# Mutating a minibinder against a Citrobacter HAD family hydrolase

The target, a HAD family hydrolase from Citrobacter: MNIQISDNSYWVFDLDDTLYKEVDYRNSGFEFIRKEIIRLYQRDIIDLLVKYYDGHSKDIFSDIINLLGLPQTSKDQFIWMYRNHHPTITIDNDVLAILRYLKNTTRGVSILTDGRTITQRNKINALCLQEFTAYISEEFNNAEKPDPLRFELIQSFHSDCDYIYVGDNVNKDFITPNNLGWKTIGILDDGRNIHSQNKSISEQSRPHIWLQSILELKGIILC

The starting minibinder, 65 residues long: MERDENGNVSTPQLIIAGFEYAKRKKAAGTLDRKEFMAFLSSQNKDIEPEVLALLEAAFENIKRQ

Backbone model:
Amino acid sequence: MNIQISDNSYWVFDLDDTLYKEVDYRNSGFEFIRKEIIRLYQRDIIDLLVKYYDGHSKDIFSDIINLLGLPQTSKDQFIWMYRNHHPTITIDNDVLAILRYLKNTTRGVSILTDGRTITQRNKINALCLQEFTAYISEEFNNAEKPDPLRFELIQSFHSDCDYIYVGDNVNKDFITPNNLGWKTIGILDDGRNIHSQNKSISEQSRPHIWLQSILELKGIILC
Amino acid sequence: MERDENGNVSTPQLIIAGFEYAKRKKAAGTLDRKEFMAFLSSQNKDIEPEVLALLEAAFENIKRQ
């Protein structure tokens, strides 16, 4: 299957591990928590973080609570700090240029992402993606992928387009757009994805094409 | 459905409600533009023009189905 660029295409992008790496959000959140624990308790959790990043901790928040001698009810407060921090993350300027080019030359560009409203909007703000309409699952009755609601809304708003979904997670990203007859593009894991990609799964869970990086869209779009 | 101090549902909730209303009325053979616009206004009195345009497009597309 080839992807033909036309002015009648409508492009929908996943956020996490597609436009930026979610591990950078995780690292940003734990650095924020580390700084707050130094400020509030005069303790440094760096050794816990190293252990967690090496895969030797199963529940970093419980480890923090135990280190600080805090009640288990404090765990939700640290989780809240993580989920609501203002992230120090960036998007590649070439990726942003691709999205802006598509927005100006096609039927449009939207972001479709599963997550909490404040969490995902903080990511969008930090990545300078505010100009793109975002379909965040929590804002749409928690209709997470593969629920068809947000895809069907896009089809109703922008009828008779050549719809394209770009994502990374073979367990949920491509099932609904494939069933709806969209073209689907997967971004291959460069080793930093949160979720593994098993390319031997069912046909409906696979994208029509794989790209080595999101930047390879540039070669498709600008030829 | 949560409403703000002006009695308005949020924009995403308006979108869902409008979409489901239009689909329900289409299935019943009673989808009408004037009634659709009245329904939207009953949910949110301060609809942004871009959102209204999207909902009007959704209405037309559902009606044609």

All structures here are models, and every effect on binding is a computed estimate that no experiment has tested.

The site centers on a helical stretch of the target bearing the hydrophobic L149, L153 and F157 alongside E152 and S156. Target E139 and the loop residues F140, N141 and S159 lie nearby. The binder meets this surface with P12, Q13, I15, I16 and F19 on helix 1, and L54, A58 and N61 on helix 3. Each round mutates the best design so far, called the parent, and compares the variant with it.

## Round 1: E20->R

E20->R reverses a charge on binder helix 1, where the glutamate makes no lasting contact with the target. The variant's predicted affinity stays about level with the parent's.

The arginine only grazes target N141 and L149, probably too lightly to matter. The parent keeps E20.

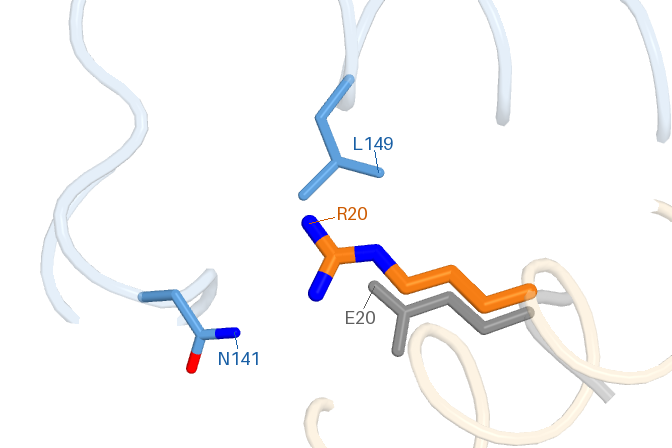
E20->R near target N141 and L149, with the old side chain in gray, the new one in orange and target residues in blue. Dashes in these pictures mark polar contacts in a single prediction; only those that persist from model to model count as bonds in the text.

## Round 2: L54->V

Binder L54, on helix 3, rests against target F157. When L54->V is introduced, predicted binding declines sharply.

The variant has no reliable placement on the target. Valine is also hydrophobic, but it is shorter and less suited to a helix, so it may fail to reach the ring. L54 stays.

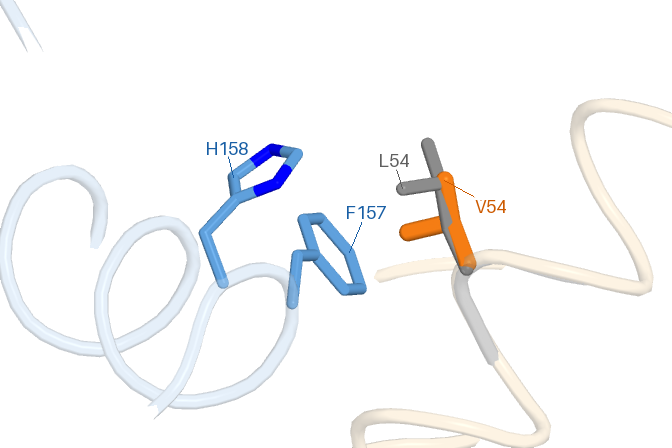
L54->V laid onto the parent's pose, beside target F157 and H158.

## Round 3: F19->E

Binder F19, on helix 1, lies across target L149, E152, L153 and S156. The mutation F19->E strongly disfavors binding in the model.

No dependable bound arrangement emerges. Glutamate removes the ring and would put a negative charge near the target's leucines and acidic E152, and either change could be costly.

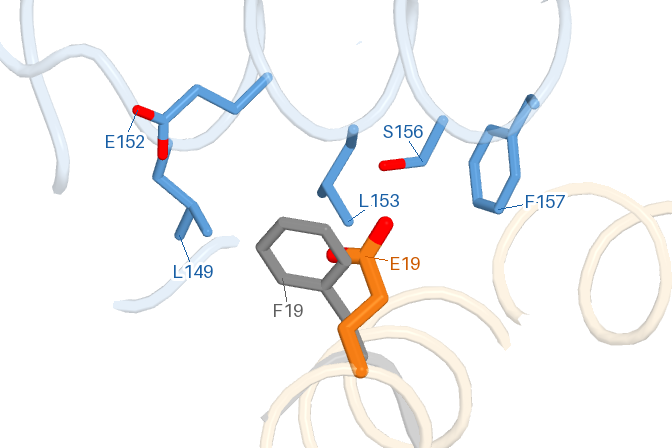
F19->E laid onto the parent's pose, with target L149, E152, L153, S156 and F157.

## Round 4: F19->L

F19->L offers the same target patch, around L149 and L153, an aliphatic side chain in place of the ring. The variant's predicted affinity sinks far below the parent's.

Its position on the target is uncertain. Hydrophobicity alone appears insufficient here, perhaps because leucine lacks the reach and flat face of phenylalanine.

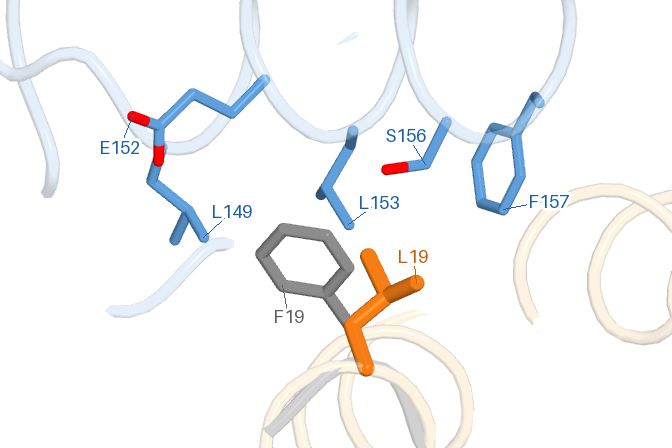
F19->L superimposed on the parent's pose, among target L149, E152, L153, S156 and F157.

## Round 5: F19->S

F19->S trades the ring that covers target L149 and L153 for a small polar group. With this mutation, modeled binding falls steeply.

The binder finds no convincing fit, and serine probably leaves most of the patch uncovered. The starting design remains the parent.

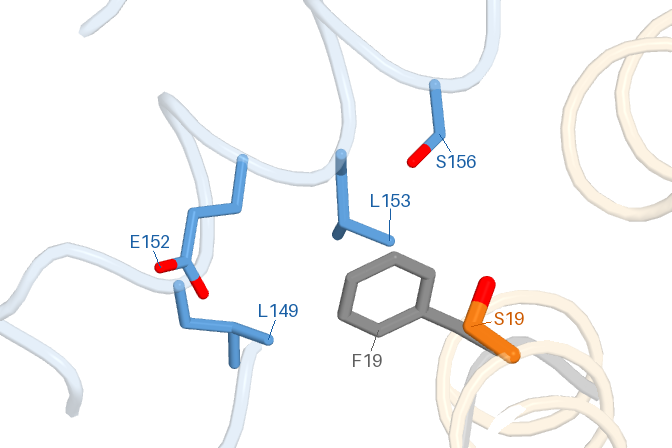
F19->S laid onto the parent's pose, facing target L149, E152, L153 and S156.

## Round 6: Q13->Y

Binder Q13, on helix 1, forms a hydrogen bond with target N141. Q13->Y is predicted to disfavor binding heavily.

The modeled complex is too uncertain to assign contacts. Tyrosine can form hydrogen bonds too, but its rigid, bulky ring may be unable to put a polar group where glutamine's flexible amide sits. Q13 is retained.

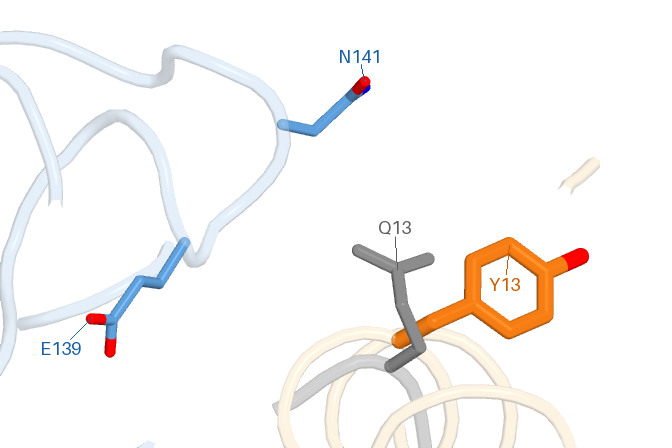
Q13->Y beside target E139 and N141.

## Round 7: M1->P and F19->Y

M1->P changes the binder's N-terminal loop at a residue with no stable target contact. F19->Y adds a hydroxyl to the ring lying against target L149, E152, L153 and S156. The double variant's predicted affinity rises above the parent's.

P1 likewise has no lasting contact, while Y19 keeps L149, L153 and S156 but no longer leans on E152. Retaining the ring plausibly preserves the fit, yet the contacts do not explain the gain, and neither mutation is tested alone. Both pass into the new parent.

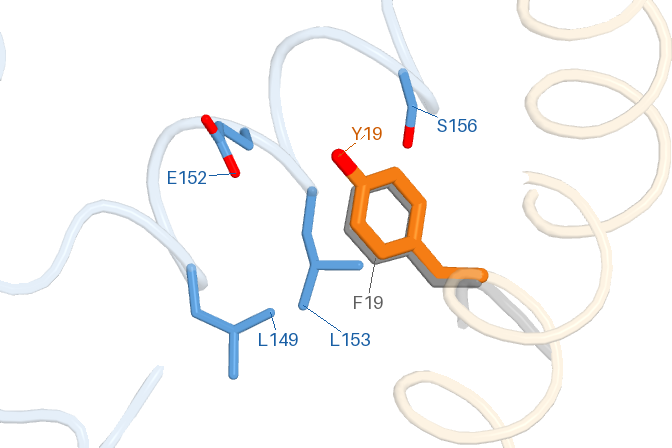
F19->Y with target L149, E152, L153 and S156.

## Round 8: Y19->L

Binder Y19 now sits against target L149, L153 and S156. When Y19->L is introduced, computed binding drops sharply.

No well-defined complex results. Leucine fares poorly in place of either phenylalanine or tyrosine, which strengthens the inference that this position needs an aromatic ring. Y19 stays.

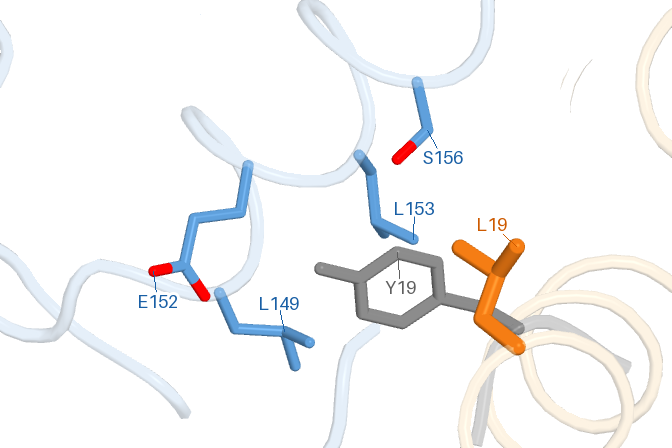
Y19->L facing target L149, E152, L153 and S156.

## Round 9: N61->F

Binder N61, on helix 3, forms hydrogen bonds with the backbone of target S156 and with S159, against which it also rests. N61->F favors binding in the model.

The ring gives up those hydrogen bonds and lies against S156 and S159, while binder A57 gains contact with target F157. Exposed hydrogen bonds compete with water and often contribute little, so broader packing may outweigh their loss. F61 joins the parent.

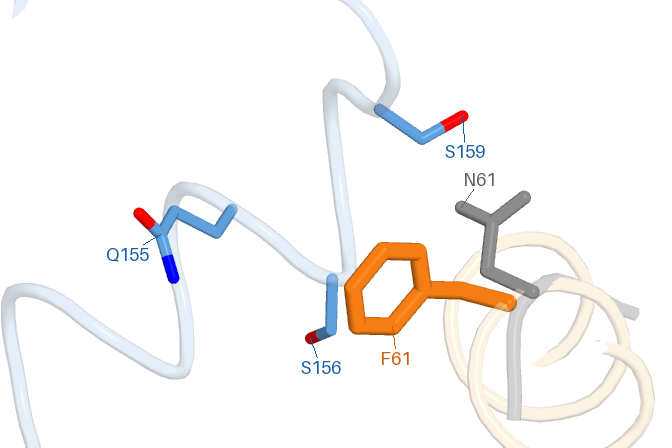
N61->F beside target Q155, S156 and S159.

## Round 10: E20->F and A58->D

E20->F replaces a helix 1 residue that only brushes target L149. A58->D replaces a helix 3 alanine that nestles against target S156 and F157 and shares a backbone-to-backbone hydrogen bond with S156. The variant's predicted affinity falls far below the parent's.

The binder cannot be placed with confidence. A larger, charged residue at 58 could disrupt the close approach of the two backbones, but F20 may also contribute, and their effects cannot be separated. Neither is kept.

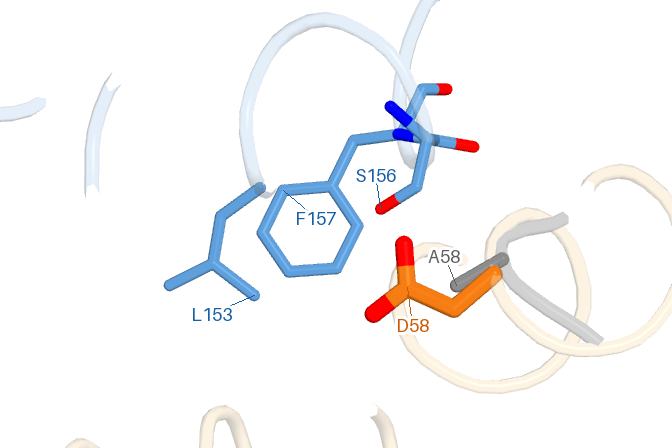
A58->D laid onto the parent's pose, with target L153, S156 and F157.

## Round 11: F61->R

The ring of binder F61 covers target S156 and S159. When F61->R is introduced, predicted binding weakens greatly.

Arginine still touches both serines, but binder A57 loses its contact with target F157, and binder R64 loses a hydrogen bond to target S159. The flexible, charged side chain may seat helix 3 less well. A mutation can thus keep its own partners while its neighbors lose theirs. F61 stays.

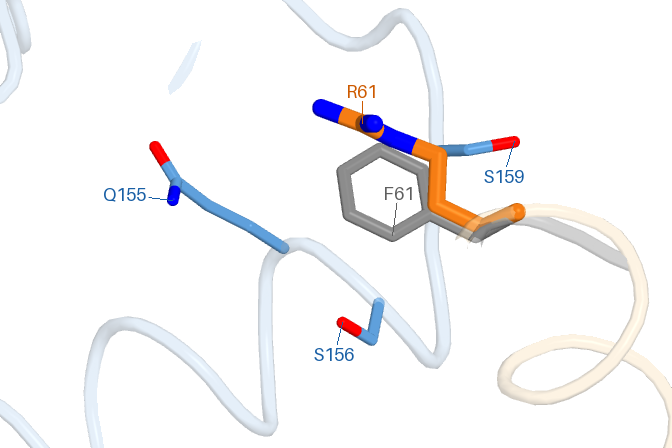
F61->R with target Q155, S156 and S159.

## Round 12: F61->I

F61->I swaps the ring on target S156 and S159 for a branched hydrophobic side chain. This mutation is expected to disfavor binding strongly.

The model gives no trustworthy bound orientation. Phenylalanine outperforms asparagine, arginine and isoleucine here, suggesting that a broad, flat surface matters more than hydrophobicity alone. The parent is unchanged.

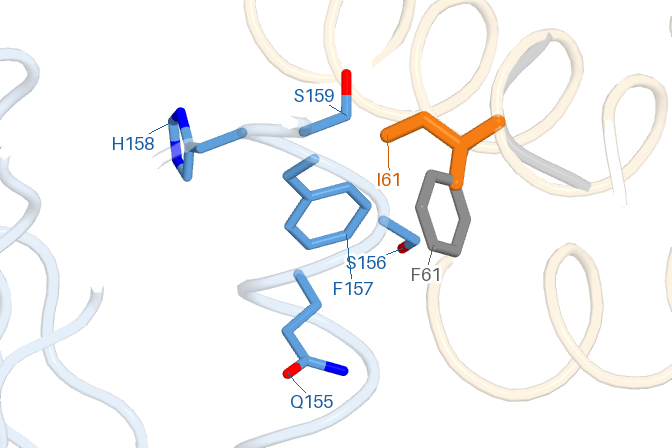
F61->I superimposed on the parent's pose, along target Q155 through S159.

## Round 13: I15->Q

I15->Q puts a polar amide on binder helix 1, where isoleucine touches the hydrophobic target residues L153 and F157. The variant's predicted affinity climbs above the parent's.

Q15 keeps only the F157 contact, and binder Y19 loses touch with target L149. Meanwhile, binder Q13 gains a hydrogen bond to the backbone of target E139. Helix 1 may settle a little differently, trading some hydrophobic contact for a better polar fit. Q15 is carried forward.

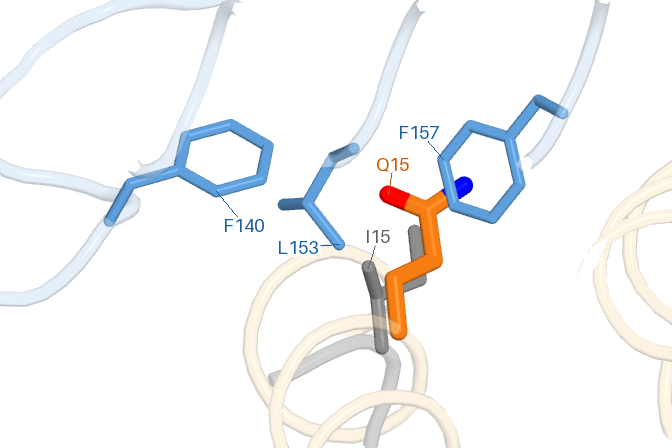
I15->Q among target F140, L153 and F157.

## Round 14: A57->E

Binder A57, on helix 3, touches target F157. When A57->E is introduced, modeled binding holds roughly steady.

Glutamate keeps that contact and adds a hydrogen bond to target S159. The cost of restraining and partly dehydrating a charged side chain may cancel the benefit. The parent keeps A57.

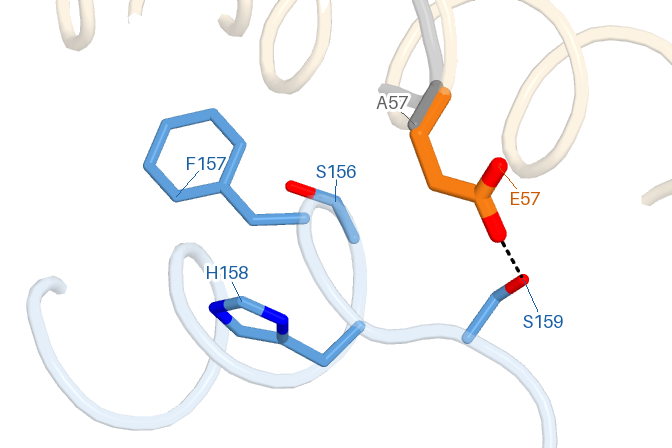
A57->E near target S156, F157, H158 and S159.

## Round 15: I16->Y

Binder I16, on helix 1, fits against target F140 and L149. I16->Y strongly disfavors predicted binding.

Tyrosine keeps L149 but leaves F140, instead touching target N141 and forming a hydrogen bond with it, and the binder shifts on the target. The ring is probably too large for the space isoleucine fills. I16 is retained.

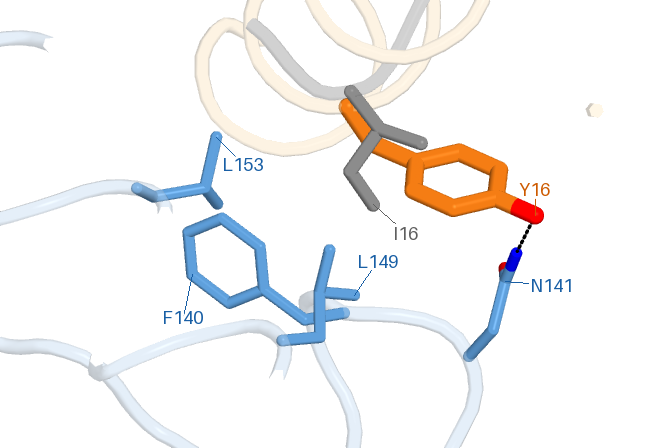
I16->Y with target F140, N141, L149 and L153.

## The design with M1->P, I15->Q, F19->Y and N61->F

The best design overall is the one from round 13: PERDENGNVSTPQLQIAGYEYAKRKKAAGTLDRKEFMAFLSSQNKDIEPEVLALLEAAFEFIKRQ

Its predicted binding is far better than the starting design's, and its interface is modeled with confidence.

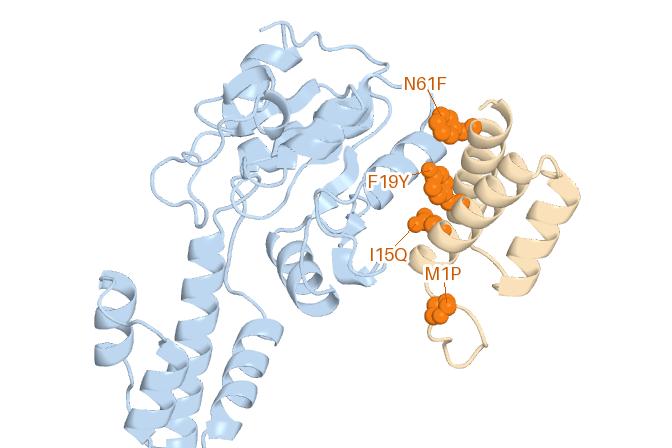
The whole final complex, with the target in pale blue, the binder in pale orange and the mutated side chains P1, Q15, Y19 and F61 as orange spheres.

## What this target wants from a binder

On binder helix 1, the predictions favor an aromatic ring at 19 against target L153 and S156, and a medium-sized hydrophobic residue such as I16 against target F140 and L149. Glutamine suits position 13, where it forms hydrogen bonds with target N141 and the E139 backbone, and is preferred to isoleucine at 15, beside target F157. Binder P12 contacts target E139 and F140, though no alternative is tested.

On helix 3, the models favor leucine at 54 to reach target F157 and phenylalanine at 61 over target S156 and S159. The small A58 sits close to the target backbone and is probably best kept. Binder R64, never mutated, adds a hydrogen bond to target S159 and a salt bridge with target D160.

The predictions tolerate either glutamate or arginine at binder position 20, and alanine or glutamate at 57. They argue against removing the rings at 19 and 61, shortening L54, placing tyrosine at 13 or 16, and combining F20 with D58. Overall, they favor side chains whose size and shape fit the site, and an added hydrogen bond does not by itself ensure a gain.